# A minibinder for a helix and strand of antibiotic biosynthesis monooxygenase

A histidine stands on a helix of the target, antibiotic biosynthesis monooxygenase from Betaproteobacteria, close to a pair of phenylalanines. Nearby runs a strand bearing three glutamates and a tryptophan. An 89-residue minibinder was designed against this surface and then mutated in rounds, each compared with the best design so far, called the working design. All structures and binding effects described here were computed, not measured.

Target sequence: MITATFIFDKKQFDDQFHALDKLIADAARASTDYLGEETWENPTSGRISTVYYWRTEIGLRELMVNPHHLEAKRRYSEWLSGYRVEIAKVLRCYGDGLLSSTVELSEMITTA

Starting binder: MARETLEVSPDASVDEAVRRLLPLLRRLAREGEPSVEITIRYDNRSKLFDALLRARSEAGDELRPYAIRILAVGRVTRIIIDRRRRASQ

Backbone model:
């Protein structure tokens, strides 16, 4: 399993961004490698972190060359005041099962 | 955890989504729920995100104790709202 963590400061999202992001999201969800995503907001700074979960890096690389994704990357400064991406391989997952955000992902990763 | 469902028209603006979300978020905050999961049907994730930020801003102190996150798995989107805790003693 691969994670891509996108951390950013939002400037402003206009209708063009919303339309473009919907196309990117639709492409991601159509991939058999796409597992899900979780978005967090720091309420003090407004900084946003989204973790994307991918079964393999193949699906992530296919999304990264998608024309809508490439357009968003080229135009990012219209909508973001800064960002970074971290791509990581998950070695293992564990927890107590009490955090609802992990139910489906835990079942996919947890060995019985 | 309290569980709620909200449907918003796929064509809804951010303003309409705020009008649907804000009363629900305010009610849950007044009830003092420690954790809430809202299953939402709204077809544009960046519009949903903007609506949540505006609803949080408009609710002010009522939602200040809460951390908000969005979890999407397949075509199902959940808004998770957890009461922010001070570090345990």
């Amino acid at each position: 399993m691969i994670t891509a963590t996108f951390i950013f400061d939002k400037k402003q999202f206009d209708d063009q961004f919303h339309a473009l992001d919907k196309l990117i999201a639709d492409a991601a969800r159509a991939s058999t490698d796409y597992l899900g995503e979780e978005t967090w907001e720091n309420p003090t700074s407004g900084r946003i972190s989204t973790v994307y979960y991918w079964r393999t890096e193949i699906g992530l690389r296919e999304l990264m060359v998608n024309p809508h994704h490439l357009e968003a990357k080229r135009r990012y400064s219209e909508w973001l005041s800064g960002y970074r991406v971290e791509i990581a391989k998950v070695l293992r997952c564990y927890g107590d099962g009490l955090l609802s955000s992990t139910v489906e992902l835990s079942e996919m990763i947890t060995t019985a | 955890m309290a569980r709620e469902t909200l449907e918003v028209s796929p064509d809804a603006s951010v303003d309409e989504a705020v009008r649907r979300l804000l009363p629900l978020l305010r009610r849950l905050a007044r009830e003092g729920e420690p954790s809430v999961e809202i299953t939402i049907r709204y077809d544009n994730r960046s519009k949903l995100f903007d609506a949540l930020l505006r609803a949080r801003s408009e609710a002010g102190d009522e939602l200040r104790p809460y951390a908000i996150r969005i979890l999407a798995v397949g075509r199902v989107t959940r808004i998770i709202i957890d009461r922010r805790r001070r570090a345990s003693q």

At the start, the binder's second helix lay against the target's H18 and D21, while its third strand paired with the target strand around T39.

## Round 1

N44F, R45E and V73P together were expected to hurt greatly. No reliable binding pose emerged, and the starting design stayed. The binder's R45 had formed salt bridges with the target's D21 and E37, so a glutamate there probably met repulsion. The loss of the loop hydrogen bond from N44 to the backbone of target H18, or the new strand proline, may also have contributed.

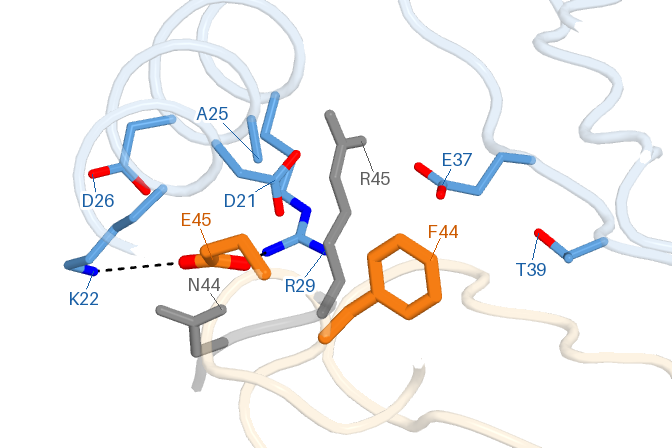
R45E and N44F near target D21, K22 and E37, with old side chains in gray, new ones in orange and target residues in blue. In every panel, a dashed line is a polar contact in that particular model; some don't hold up in repeat predictions, and the text doesn't count them.

## Round 2

The predicted effect of K47H with L53E was strongly negative, and both were dropped. On the binder helix, K47 had rested against target H18, and L53 against target K10 and E41. The variant could not be placed with confidence, but a glutamate beside E41 was one plausible liability.

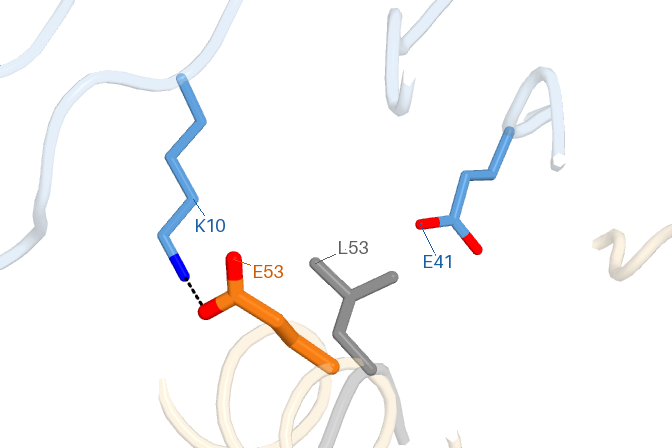
L53E beside target K10 and E41.

## Round 3

R69Y and I70A, both in the binder's third strand, were expected to hurt and were not kept. R69 had made a salt bridge with target E38 and touched W40, while I70 had paired through its backbone with target T39. Alanine favors strands less than isoleucine does and may have loosened the pairing, though no dependable pose was available to show it.

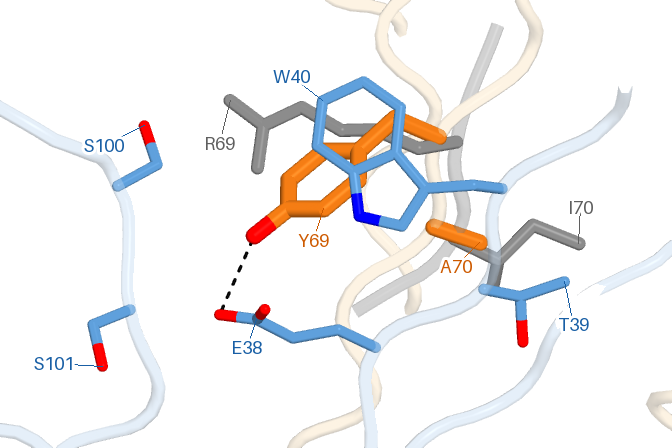
R69Y and I70A along target E38, T39 and W40.

## Round 4

Combining R45W with L53V had a negative predicted effect, so the starting design remained. Tryptophan could not supply the charge that R45 offered target D21 and E37, and valine shortened the side chain lying on target K10 and E41. The pose was uncertain, and either change could have been responsible.

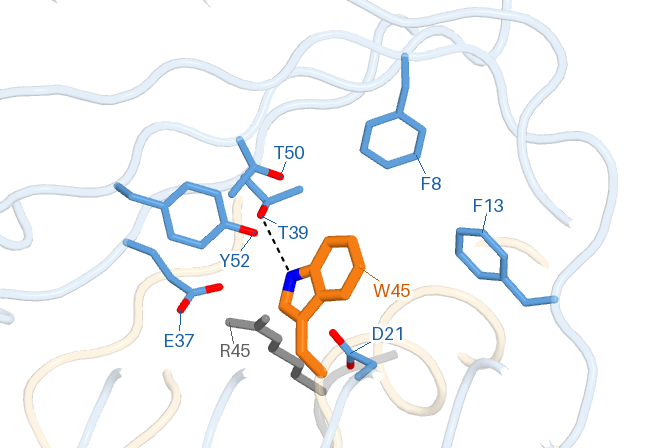
R45W near target D21, E37 and Y52.

## Round 5

N44S with L71Q was expected to help, and the pair entered the working design. The binder's L71 had lain against target E38, S100 and S101; glutamine kept the E38 contact and added a hydrogen bond to it. Serine at 44 gave up the bond to the target's H18 backbone. The new polar contact may have outweighed that loss, but neither mutation was tested alone.

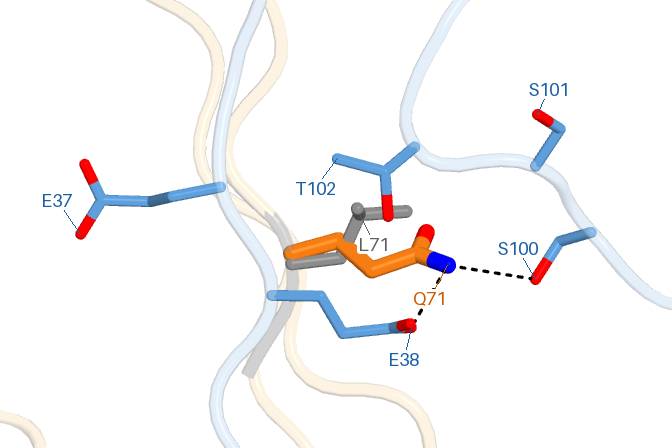
L71Q near target E38, S100 and S101.

## Round 6

A large negative effect was predicted for K47P with F49K, and they were discarded. No trustworthy pose was found. Proline at 47 could have distorted the binder helix where it touched target H18, while lysine put a charge where F49 had covered target T39 and I48.

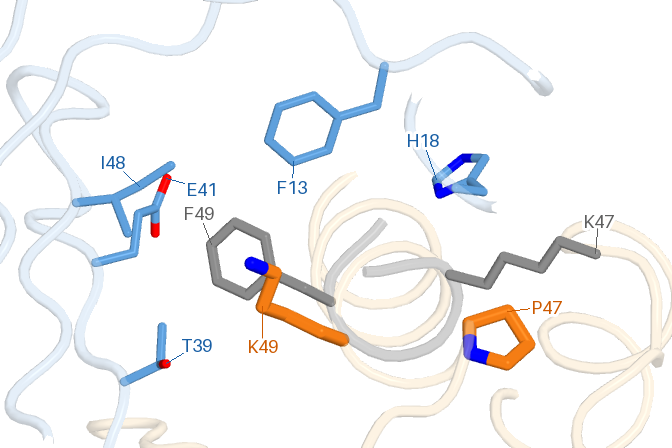
F49K and K47P near target H18, T39 and I48, with the variant laid onto the earlier design's pose.

## Round 7

R45V and V73F were expected to hurt badly, and the working design stood. Valine had neither the reach nor the charge to bridge target D21 and E37 as R45 had. Phenylalanine added bulk where the binder's V73 met target T102. With the pose unresolved, the two effects could not be told apart.

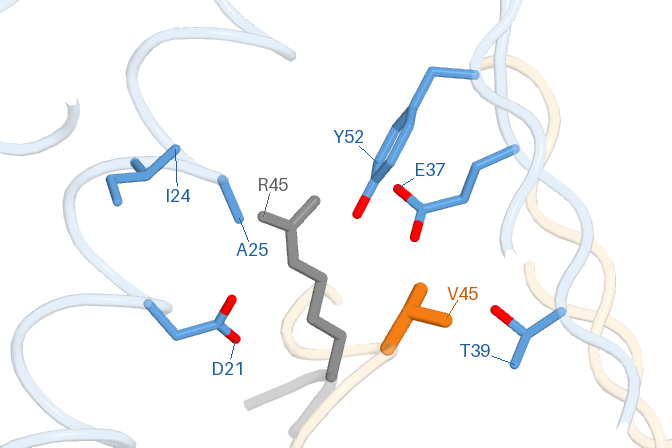
R45V near target D21, A25 and E37.

## Round 8

For R69Q with Q71D the predicted effect was negative, and neither was retained. Glutamine at 69 reduced the salt bridge with target E38 to a hydrogen bond, while aspartate at 71 left E38 and touched target T102. The binder shifted, and the backbone of its I70 paired with target E37 instead of T39. Removing a positive charge and adding a negative one opposite an acidic strand probably encouraged the slip.

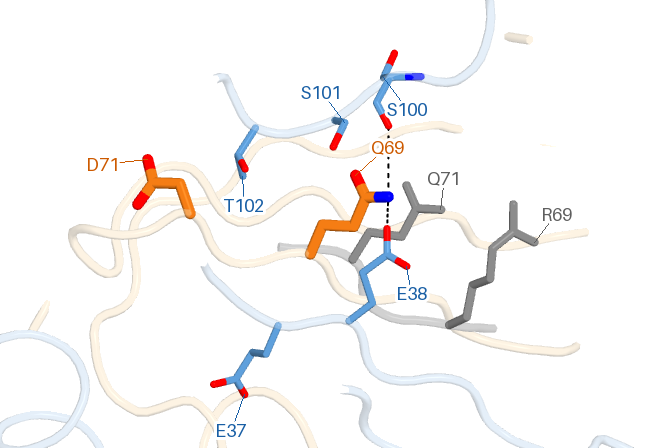
R69Q and Q71D near target E37, E38 and T102, with the old binder laid onto the new pose.

## Round 9

The trio R45K, D50M and V73P was expected to hurt and was set aside. Lysine at 45 kept the salt bridge with target E37 and bonded to Y52, but lost D21. Methionine at 50 still touched target K10 and F13, without aspartate's salt bridge to K10 or hydrogen bond to H18. Proline at 73 kept the contact with target T102. The lost polar pairings seemed the likeliest cost.

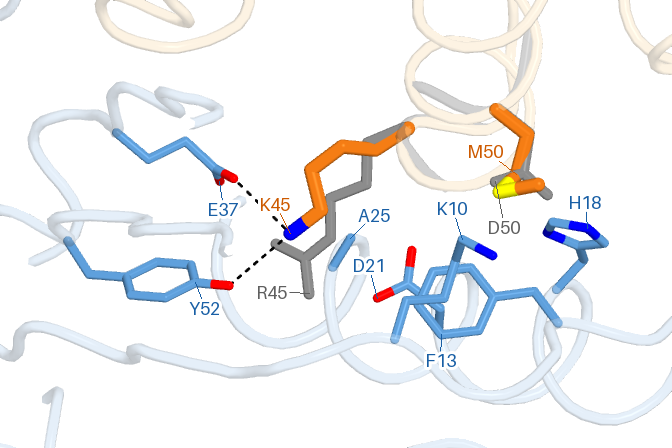
R45K and D50M among target K10, H18, D21 and E37.

## Round 10

S44N, F49L and A72P had a positive predicted effect, and all were carried forward. The restored asparagine only grazed target H18 and K22. Leucine at 49 held target I48 but released T39, and proline at 72 stayed against target E37 while losing its backbone hydrogen bond. Elsewhere, the binder's V14 and K47 made new contacts with target H18, and S46 regained target F13. The helix may have seated better, though no single mutation could be credited.

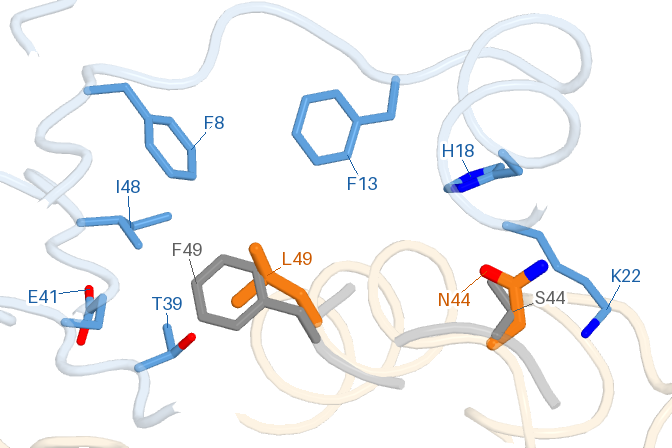
F49L and S44N near target H18, K22, T39 and I48.

## Round 11

Two lysines, R45K and L49K, were expected to hurt severely and were not adopted. Position 45 again kept target E37 and lost D21. Lysine at 49 left target I48 to touch T39 and bond to T50, and the binder's D50 lost its hydrogen bond to target H18. Arginine's broad, forked head appeared better able to span two carboxylates, and a charge at 49 was probably a poor substitute for nonpolar packing.

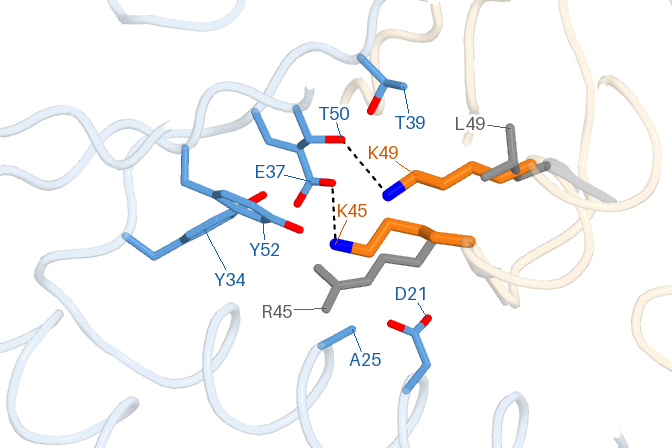
R45K and L49K near target D21, E37, T39 and T50.

## Round 12

The predicted effect of S46R with R69Y was about neutral, leaving the working design unchanged. Arginine at 46 gave up target F13 and H18, kept F17 and D21, and reached out to bond with T50 and Y52. Tyrosine at 69 still lay on target E38 and W40, with a hydrogen bond replacing the salt bridge. Gains and losses may have cancelled, but R69 was evidently replaceable in this setting.

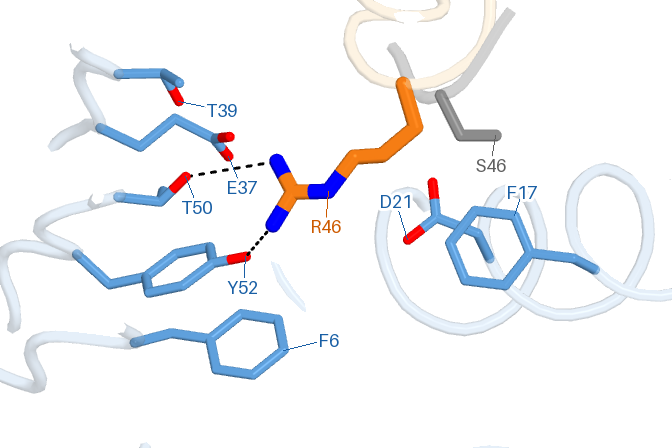
S46R among target F17, D21, T50 and Y52.

## Round 13

R69Q and Q71D, now joined by V73G, were expected to hurt, and none was kept. Glutamine at 69 again traded the salt bridge with target E38 for a hydrogen bond, and positions 71 and 73 barely reached the target. The binder's I68 lost its backbone bond to target E41. As in round 8, a more negative binder strand seemed to pair less well, and glycine may have slackened it further.

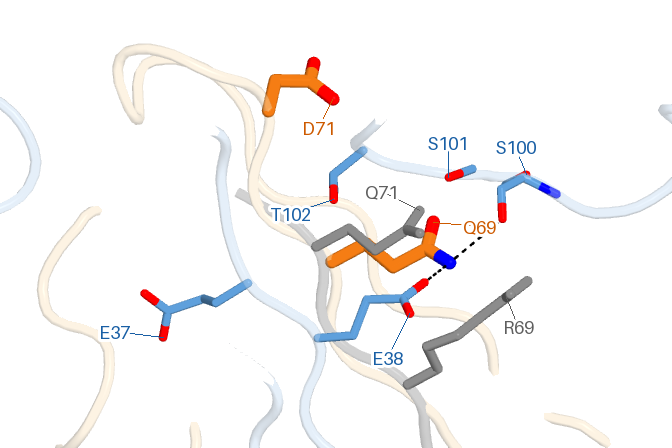
R69Q and Q71D near target E38, S100 and T102, with the old binder laid onto the new pose.

## Round 14

A positive effect was predicted for S46A with D82S, and both joined the working design. Alanine at 46 gave up serine's hydrogen bond to target H18 but nestled against F13, F17, H18 and D21. A methyl group plausibly suited this aromatic hollow, and alanine also favors helices. Binder position 82 made no lasting target contact before or after, although an indirect contribution remained possible.

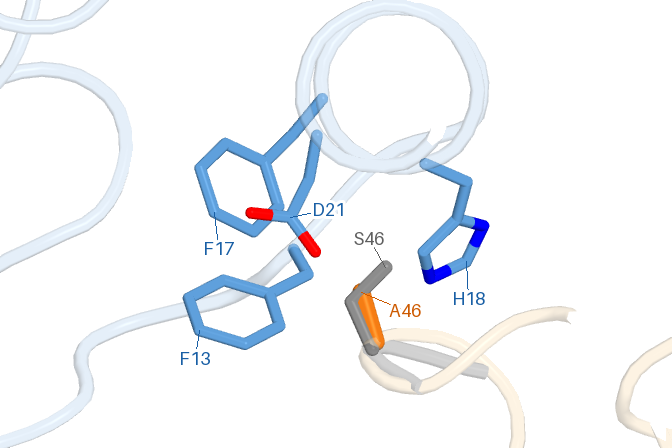
S46A among target F13, F17, H18 and D21.

## Round 15

R45D, L49Y and D50N were expected to hurt heavily, and the working design was retained. No convincing pose remained. Aspartate at 45 would have faced the like charges of target D21 and E37, asparagine at 50 could not form a salt bridge with target K10, and tyrosine brought a polar tip near target I48.

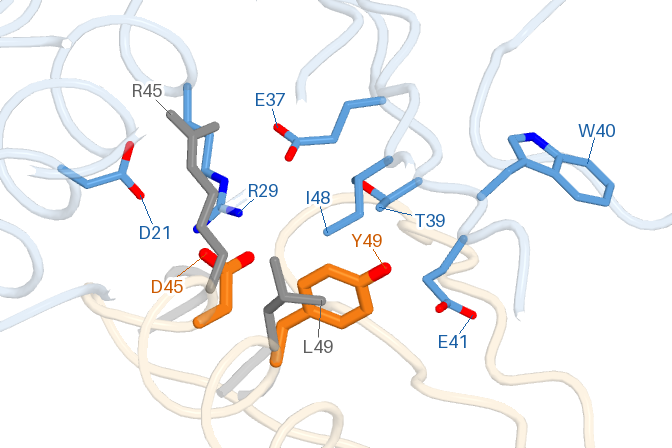
R45D and L49Y near target D21, E37 and I48, with the variant laid onto the earlier design's pose.

## Round 16

With A46L and I68W, the predicted effect was sharply negative, and both were rejected. Leucine at 46 touched only target F17 and D21, and the neighboring binder R45 lost its packing on target D21 and A25. Leucine may have been too bulky for the hollow and, unlike the arginine of round 12, could not compensate with hydrogen bonds. At 68, backbone pairing with target E41 gave way to a different hydrogen bond and packing by tryptophan, which may also have been costly.

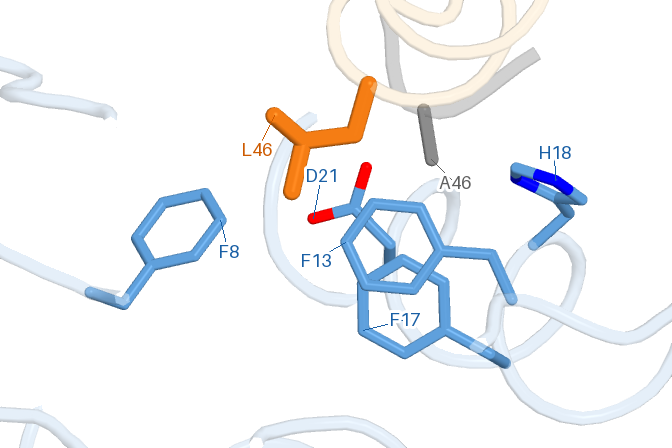
A46L near target F13, F17, H18 and D21.

## Round 17

P65H, Q71L and I80G were expected to help and became part of the working design. Leucine at 71 lay against target S100 as well as E38, and the binder's R56 and A67 picked up target P43 and W40, respectively. Position 65 still only brushed target P43, and 80 had no stable target contact. These small changes did not clearly explain the gain. Since the reverse mutation at 71 belonged to an improvement in round 5, neither residue was shown to be superior there.

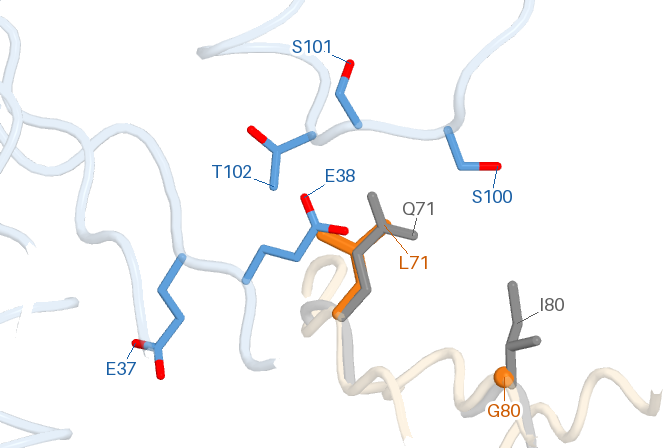
Q71L near target E38 and S100.

## Round 18

Together, R45E, R64D and Y66R were expected to hurt a great deal, and they went no further. The variant had no credible pose. Binder loop positions 64 and 66 had hardly touched the target, so charge reversal opposite target D21 and E37 was the leading suspect, as in round 1.

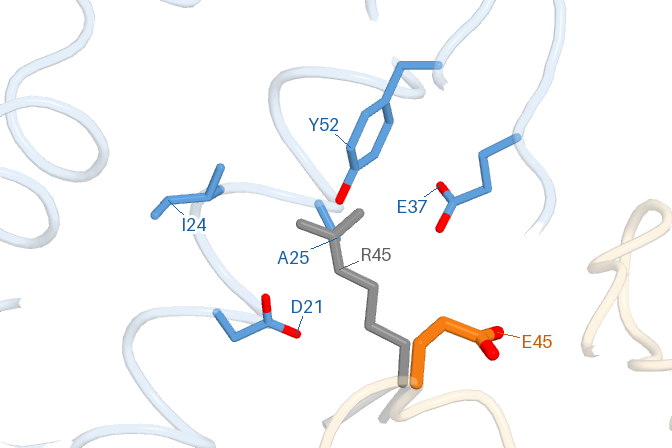
R45E near target D21 and E37.

## Round 19

K47E with A67P had a strongly negative predicted effect, and the working design was kept. Glutamate at 47 still touched target H18, and proline at 67 still touched target W40 and P43. The binder's D43 lost its salt bridge with target R29 but also escaped the like charge of D26, and N44 lost its bond to the target's H18 backbone. These contacts did little to explain so large a drop.

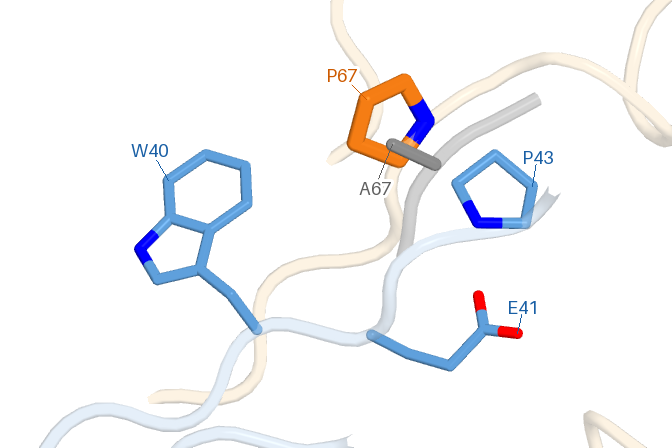
A67P beside target W40, E41 and P43.

## The final design

The design from round 17 was the best overall, with a confidently modelled interface and much better predicted binding than the start. It carried S46A, F49L, P65H, A72P, I80G and D82S, while positions 44 and 71 had returned to their original residues.

Final binder: MARETLEVSPDASVDEAVRRLLPLLRRLAREGEPSVEITIRYDNRAKLLDALLRARSEAGDELRHYAIRILPVGRVTRIGISRRRRASQ

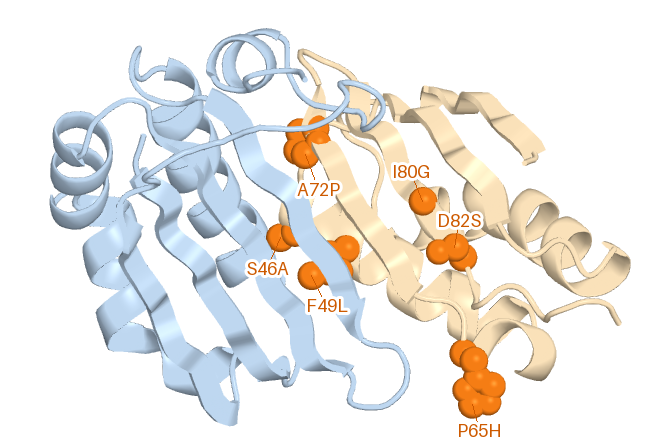
The final complex, with the target in pale blue, the binder in pale orange and side chains that differ from the start as orange spheres.

## What the target wants

Because mutations came in groups, these preferences are inferences. On the binder helix, the predictions favor arginine at 45, spanning target D21 and E37; every variant that replaced it fared worse, even with lysine. They favor alanine at 46 in the hollow by target F13, F17 and H18, leucine at 49 against target I48, and aspartate at 50 for target K10 and H18. Variants that gave up binder K47 or L53 also lost ground.

Along the binder strand, the predictions favor intact backbone pairing from I68 and I70 to target E41 and T39. Position 69 suits a large side chain covering target E38 and W40, with arginine retained and tyrosine tolerated, while 71 accepts leucine or glutamine.

They disfavor acids at binder positions 45 and 71, lysine at 49 and leucine at 46. Proline depends on its place: it was accepted at 72, but appeared only in poorer designs at 47, 67 and 73.